# Designing a minibinder against a DUF5318 protein

The target is a DUF5318 domain-containing protein from an unclassified Corynebacterium.

Target sequence: MATFSTPVSHMLQRAQALRGLKAGTRRQEELCDASFLLSTAAQFHGTQAGRTCPVCASDELKEVLWVHGEELGRASNTARTHEEILRMADAGAHFEVHTVEVCPACRWNHILVARSVGPDEKPK

Starting binder: QSMRERLIKMAKRIKRELRKKGLGQSPFFRIGSFLERQLKKMSEKNKKRLDEIEHLLVDIYERPLQ

Co-folded model of the target and the binder:
Amino acid sequence: MATFSTPVSHMLQRAQALRGLKAGTRRQEELCDASFLLSTAAQFHGTQAGRTCPVCASDELKEVLWVHGEELGRASNTARTHEEILRMADAGAHFEVHTVEVCPACRWNHILVARSVGPDEKPK
Amino acid sequence: QSMRERLIKMAKRIKRELRKKGLGQSPFFRIGSFLERQLKKMSEKNKKRLDEIEHLLVDIYERPLQ
């Protein structure tokens, strides 16, 4: 019963942020600001991204499925597996799922893809 | 007593319960051990970090243990 929206790519925004960093119009501390929550989740629950961090070139770059939404209560701002996301939607929650890359070494982080998810996109 | 000490006890309890469920090698156990170490090193004054650690511990408790 889980229904996902059409994915929204954030790769253009990611490129703009990195261009800003290279040009000196964005500060590294502004971009490398992964929270303790996100960094810890990525370190222990994340999957290897298979590419280097675009800021510090670390090979430890991770990807996580990060969920947030008012209907999630305390599950909001946690890293979840796809299976867990399906179960949360089947239980009736509507929320956002972001694929996020996170570098544990320098705290770079950026959304790659965003989706809304829920049990049914039609009004009940 | 203190929030830091309460969270240390919570982390230890979570680790025991995970071990009982055969999850001693899981990421959940490793996070529990990591958070316990962070709590032992930190100041009670770092209230933001204590709140963040509590969120992570509650997340573990609500998933593999419930």

All structures and binding effects described here are computed predictions, and experiments might show something different.

## 1. R63E

With R63E, the modelled interface deteriorated sharply. In the starting binder, Arg63 on helix 3 formed a salt bridge with target Glu84, hydrogen-bonded to the backbone of Ala79 and lay against Arg80 despite their like charges. The variant could not be placed reliably. Glutamate probably repelled Glu84, and it could not donate the hydrogen bond.

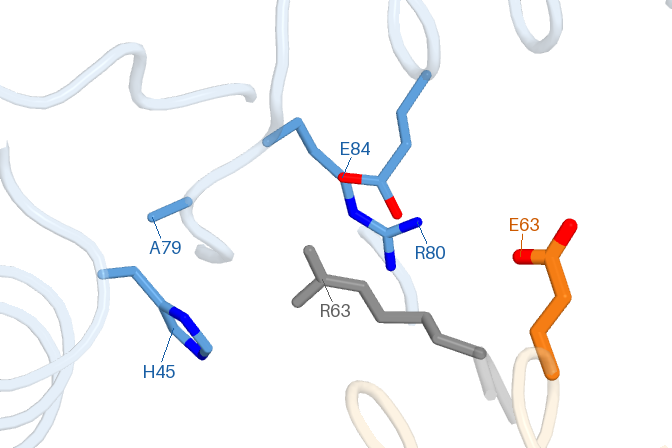
R63E laid onto the earlier design's pose near target Ala79, Arg80 and Glu84, with the old side chain gray, the new one orange and target residues blue. Throughout, dashed lines are the polar contacts of just the one model drawn; the text goes by what most predictions agree on, which may be fewer bonds.

## 2. H55M

H55M made the modelled interface deteriorate. Binder His55, on helix 3, had rested against target Leu37 and hydrogen-bonded to the backbone of Ser76 and Asn77. Methionine only grazed Leu37, and binder Val58 and Asp59 lost their packing with target Arg74 and Thr78, respectively. The histidine's hydrogen bonds may have steadied this whole stretch.

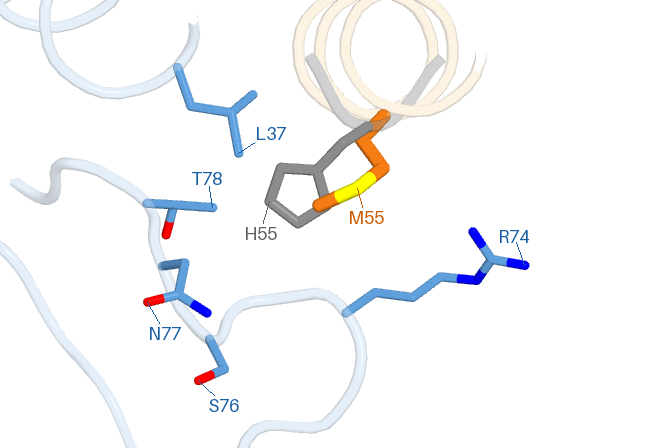
H55M beside target Leu37, Ser76 and Asn77.

## 3. I31L

The modelled interface improved greatly with I31L, and this variant became the current lead. On binder helix 2, isoleucine and leucine both contacted target Phe44 and His45, so the contacts do not explain the gain. Leucine branches farther from the backbone and may have suited the helix or these rings better.

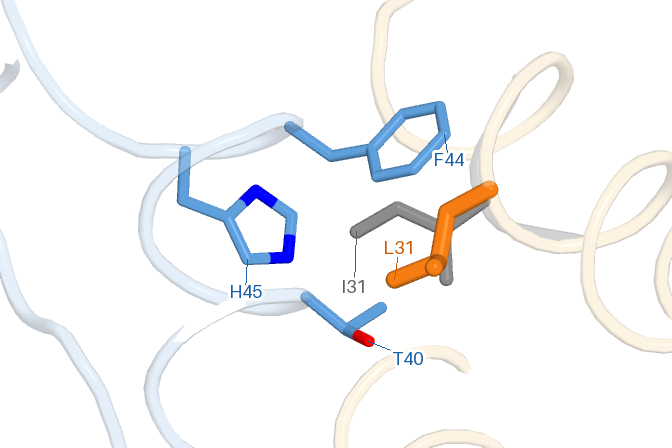
I31L beside target Phe44 and His45.

## 4. R63D

R63D caused a large deterioration in the modelled interface. Binder Asp63 gained a salt bridge with target Arg80, but gave up the Ala79 hydrogen bond and faced Glu84 with a like charge. Binder His55 also lost the contact it made with target Thr78 in the current lead. Both acidic replacements thus fared poorly, suggesting that arginine's reach and positive charge mattered more than pairing with Arg80.

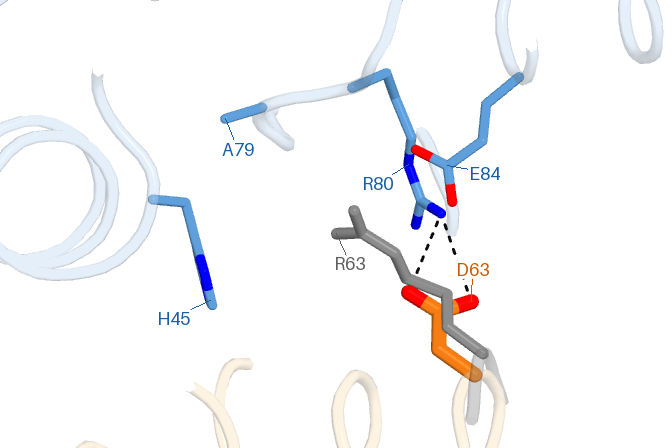
R63D among target Ala79, Arg80 and Glu84.

## 5. F34W+D59N

Under F34W+D59N, the modelled interface deteriorated heavily. Tryptophan on binder helix 2 kept phenylalanine's partners, target Phe36, Thr40 and Phe44. On helix 3, asparagine traded aspartate's Arg80 salt bridge and Thr78 contact for hydrogen bonds to Arg80 and the Arg74 backbone. Binder Leu31, Leu35 and His55 lost touch with target His45, Phe36 and Thr78, respectively. The larger ring, the missing charge or both could have been responsible.

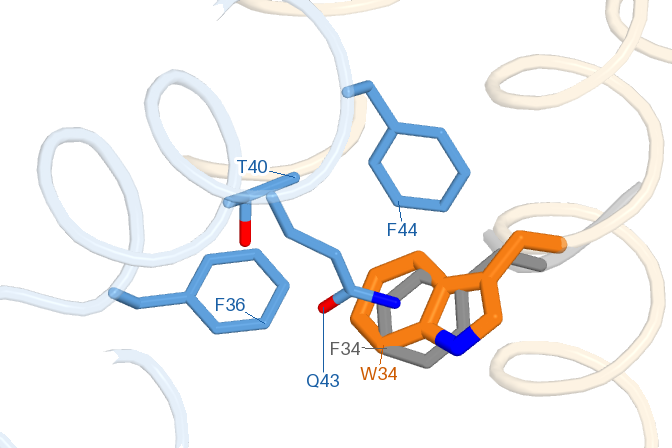
F34W beside target Phe36, Thr40 and Phe44.

## 6. F34V+L35Y

F34V+L35Y brought a severe deterioration of the modelled interface. Binder Phe34 had spanned target Phe36, Thr40 and Phe44, while Leu35 also met Phe36. No dependable binding arrangement emerged. Valine may have left a gap and tyrosine may have crowded the patch, but their effects could not be separated.

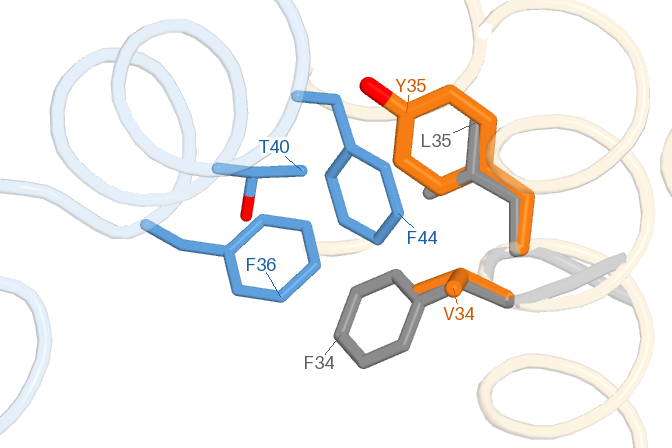
F34V+L35Y laid onto the earlier design's pose near target Phe36, Thr40 and Phe44.

## 7. L31E+E62S

The modelled interface deteriorated steeply with L31E+E62S, and the binder's position became uncertain. In the current lead, Leu31 lay against target Phe44 and His45, whereas Glu62 on helix 3 only brushed target Arg74. Placing a charge at a hydrophobic contact seems the likelier cost, though neither mutation was tried alone.

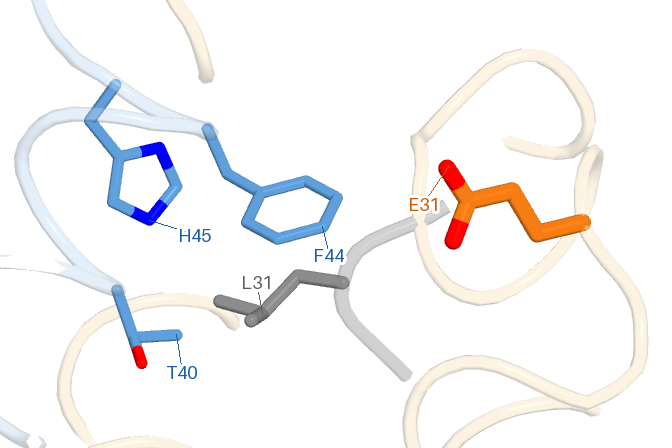
L31E laid onto the earlier design's pose near target Phe44 and His45.

## 8. E52F+H55N

For E52F+H55N, the deterioration of the modelled interface was large. Binder Glu52, on helix 3, had leaned on target Phe36 and Leu37, and His55 had linked Leu37, Thr78 and the Ser76 and Asn77 backbone. The variant had no trustworthy placement. Phenylalanine may have been too bulky, or asparagine too short to stand in for histidine.

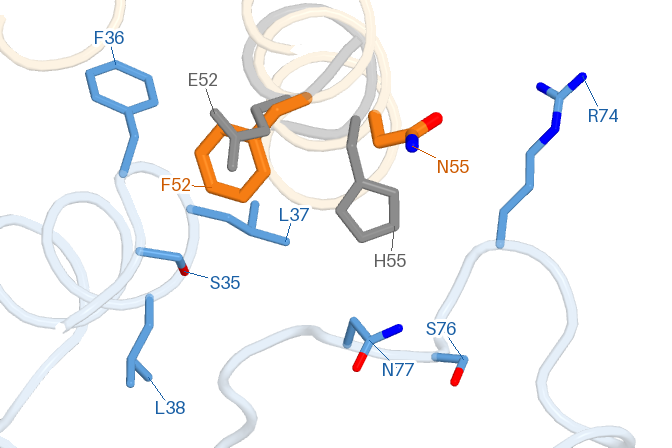
E52F+H55N laid onto the earlier design's pose near target Phe36, Leu37, Ser76 and Asn77.

## 9. F34L+H55N

F34L+H55N made the modelled interface deteriorate drastically, leaving the docking unresolved. It removed both the binder ring that met target Phe36, Thr40 and Phe44 and the one that bonded to the Ser76 and Asn77 backbone. H55N was shared with the previous variant, which cast suspicion on it without isolating it.

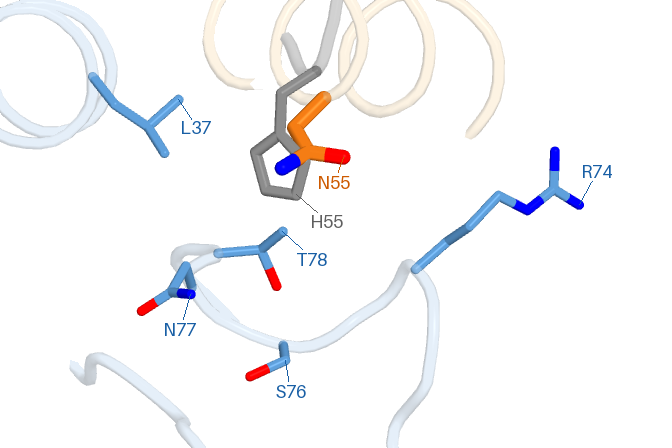
H55N near target Leu37, Ser76, Asn77 and Thr78.

## 10. Q38W+E52H

With Q38W+E52H, the modelled interface deteriorated markedly. Binder Gln38, on helix 2, had made only glancing contact with target Phe36, while Glu52 sat against Phe36 and Leu37. The model could not settle on a placement. Either new ring might have crowded the space around Phe36.

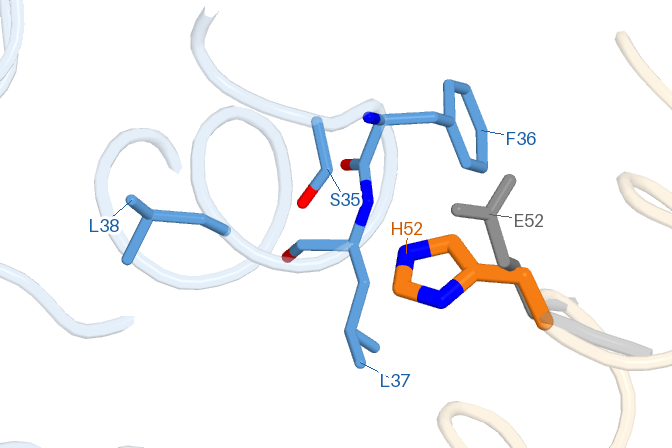
E52H laid onto the earlier design's pose near target Phe36 and Leu37.

## 11. V58T+E62D

V58T+E62D improved the modelled interface, and both mutations were carried forward. Binder Val58 and Glu62 had only skimmed the target's loop residue Arg74; now Thr58 lay against it and Asp62 formed a salt bridge with it. Binder Glu52 also gained a hydrogen bond to the target's Leu37 backbone, and binder Leu56 reached target Ala41. The shorter acid and polar threonine plausibly suited the arginine, although the credit belongs to the pair.

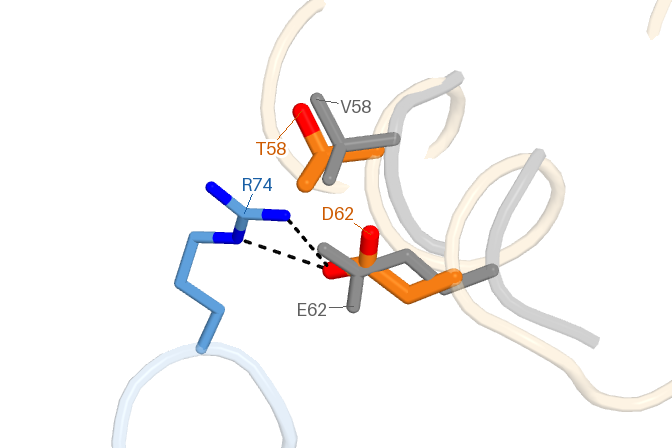
V58T+E62D beside target Arg74.

## 12. Q25G+R30K

The modelled interface was essentially unchanged by Q25G+R30K, so the current lead stayed. Binder loop position 25 had no lasting target contact before or after. On helix 2, Lys30 lay against target Phe44 as arginine had, probably because both offer a long aliphatic stem.

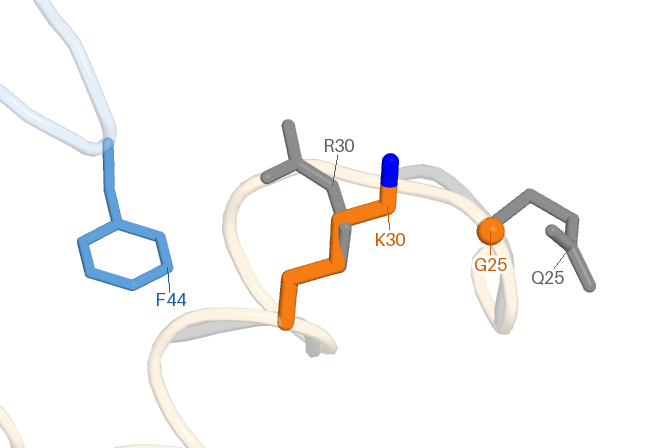
Q25G+R30K, with target Phe44 drawn.

## 13. R30K+P64N

R30K+P64N improved the modelled interface and became the current lead. Binder Lys30 again preserved the contact with target Phe44, and position 64 made no sustained contact as either residue, so the contacts offer no explanation. The previous variant hints that P64N contributed, perhaps by freeing the end of helix 3 from proline's constraints, but it was never tested alone.

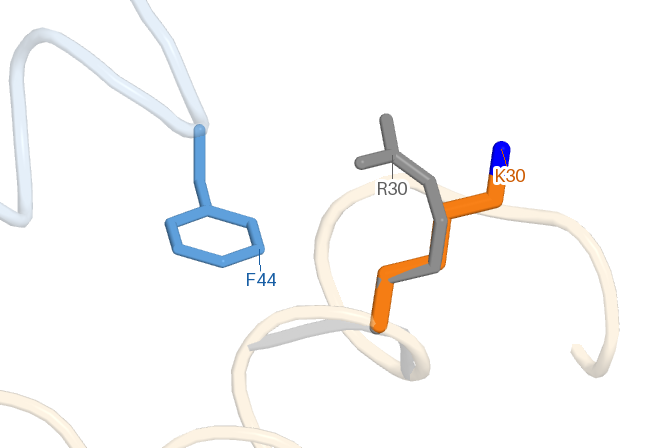
R30K beside target Phe44.

## 14. L56N+Q66E

A large deterioration of the modelled interface followed L56N+Q66E. Binder Leu56, on helix 3, had nestled among target Phe36, Leu37 and Thr40; asparagine kept only a hydrogen bond to Thr40. Binder residue 66 lost its faint touch on target Arg74, and Leu31 lost target His45. The missing hydrophobic packing at 56 was probably the greater cost.

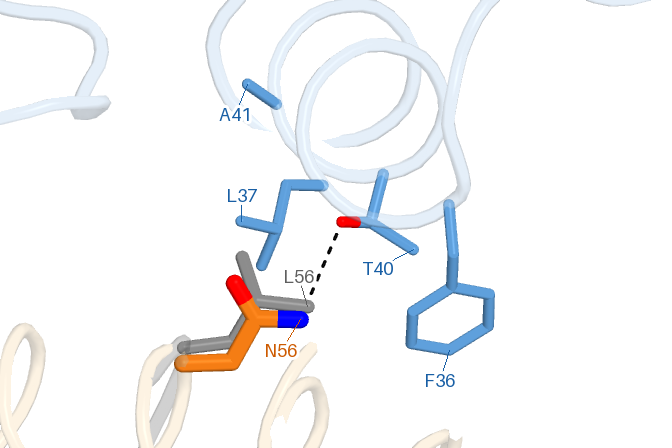
L56N among target Phe36, Leu37 and Thr40.

## 15. L56I

The modelled interface deteriorated with L56I. Isoleucine retained target Phe36, Leu37 and Thr40 as partners, but binder Phe34 lost its contact with Thr40. Since the two side chains are isomers, this site appeared to select for shape as well as hydrophobicity.

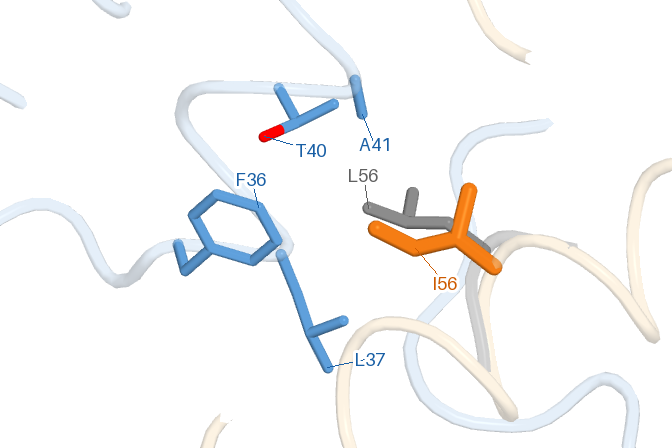
L56I among target Phe36, Leu37 and Thr40.

## 16. E52K+L56F

E52K+L56F made the modelled interface deteriorate substantially. Binder Lys52 still met target Phe36 and Leu37 but lacked glutamate's hydrogen bond to the Leu37 backbone. Phe56 kept leucine's partners and added target Ala41, while binder Leu35 lost target Phe36. The missing hydrogen bond, the extra bulk or both may have disturbed the fit.

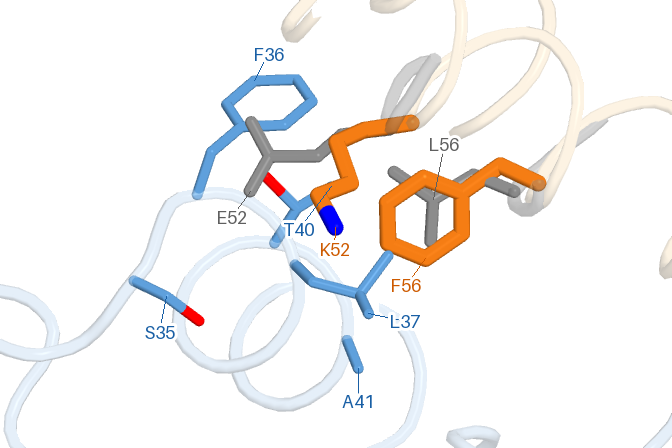
E52K+L56F near target Phe36, Leu37, Thr40 and Ala41.

## The best design and what the target wants

The best design came from variant 13. It carried R30K+I31L+V58T+E62D+P64N, and its modelled interface was confidently placed and greatly improved over the start.

Final binder: QSMRERLIKMAKRIKRELRKKGLGQSPFFKLGSFLERQLKKMSEKNKKRLDEIEHLLTDIYDRNLQ

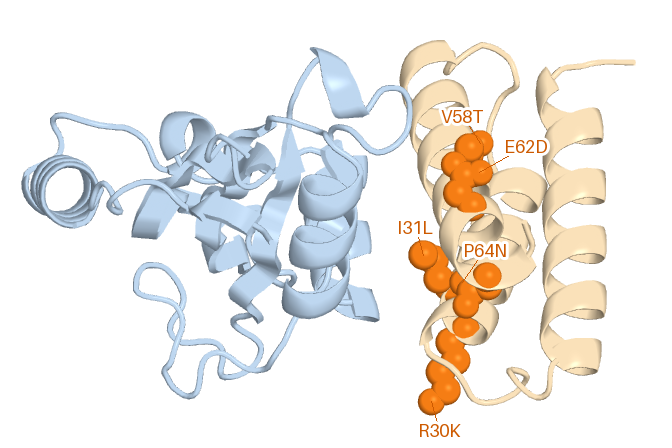
The final complex, with the target pale blue, the binder pale orange and side chains that differ from the start as orange spheres.

The predictions favor closely fitted hydrophobic side chains over target Phe36, Leu37, Thr40, Phe44 and His45. Binder Leu31 and Leu56 each outperformed isoleucine, and Phe34 and Leu35 stayed in every lead. Binder Phe28, Arg49, Ile53 and a long side chain at 30 completed this surface.

Along helix 3, the predictions favor specific polar partners. Binder Glu52 and His55 bonded to the target backbone, Thr58 and Asp62 engaged target Arg74, Asp59 paired with target Arg80, and Arg63 reached target Ala79 and Glu84.

The clearest changes to avoid are an acid at binder position 63, methionine at 55 and isoleucine at 56. Paired mutations also argue, less directly, against polar residues at 31 or 56, resizing Phe34, adding bulk around target Phe36 and replacing Glu52.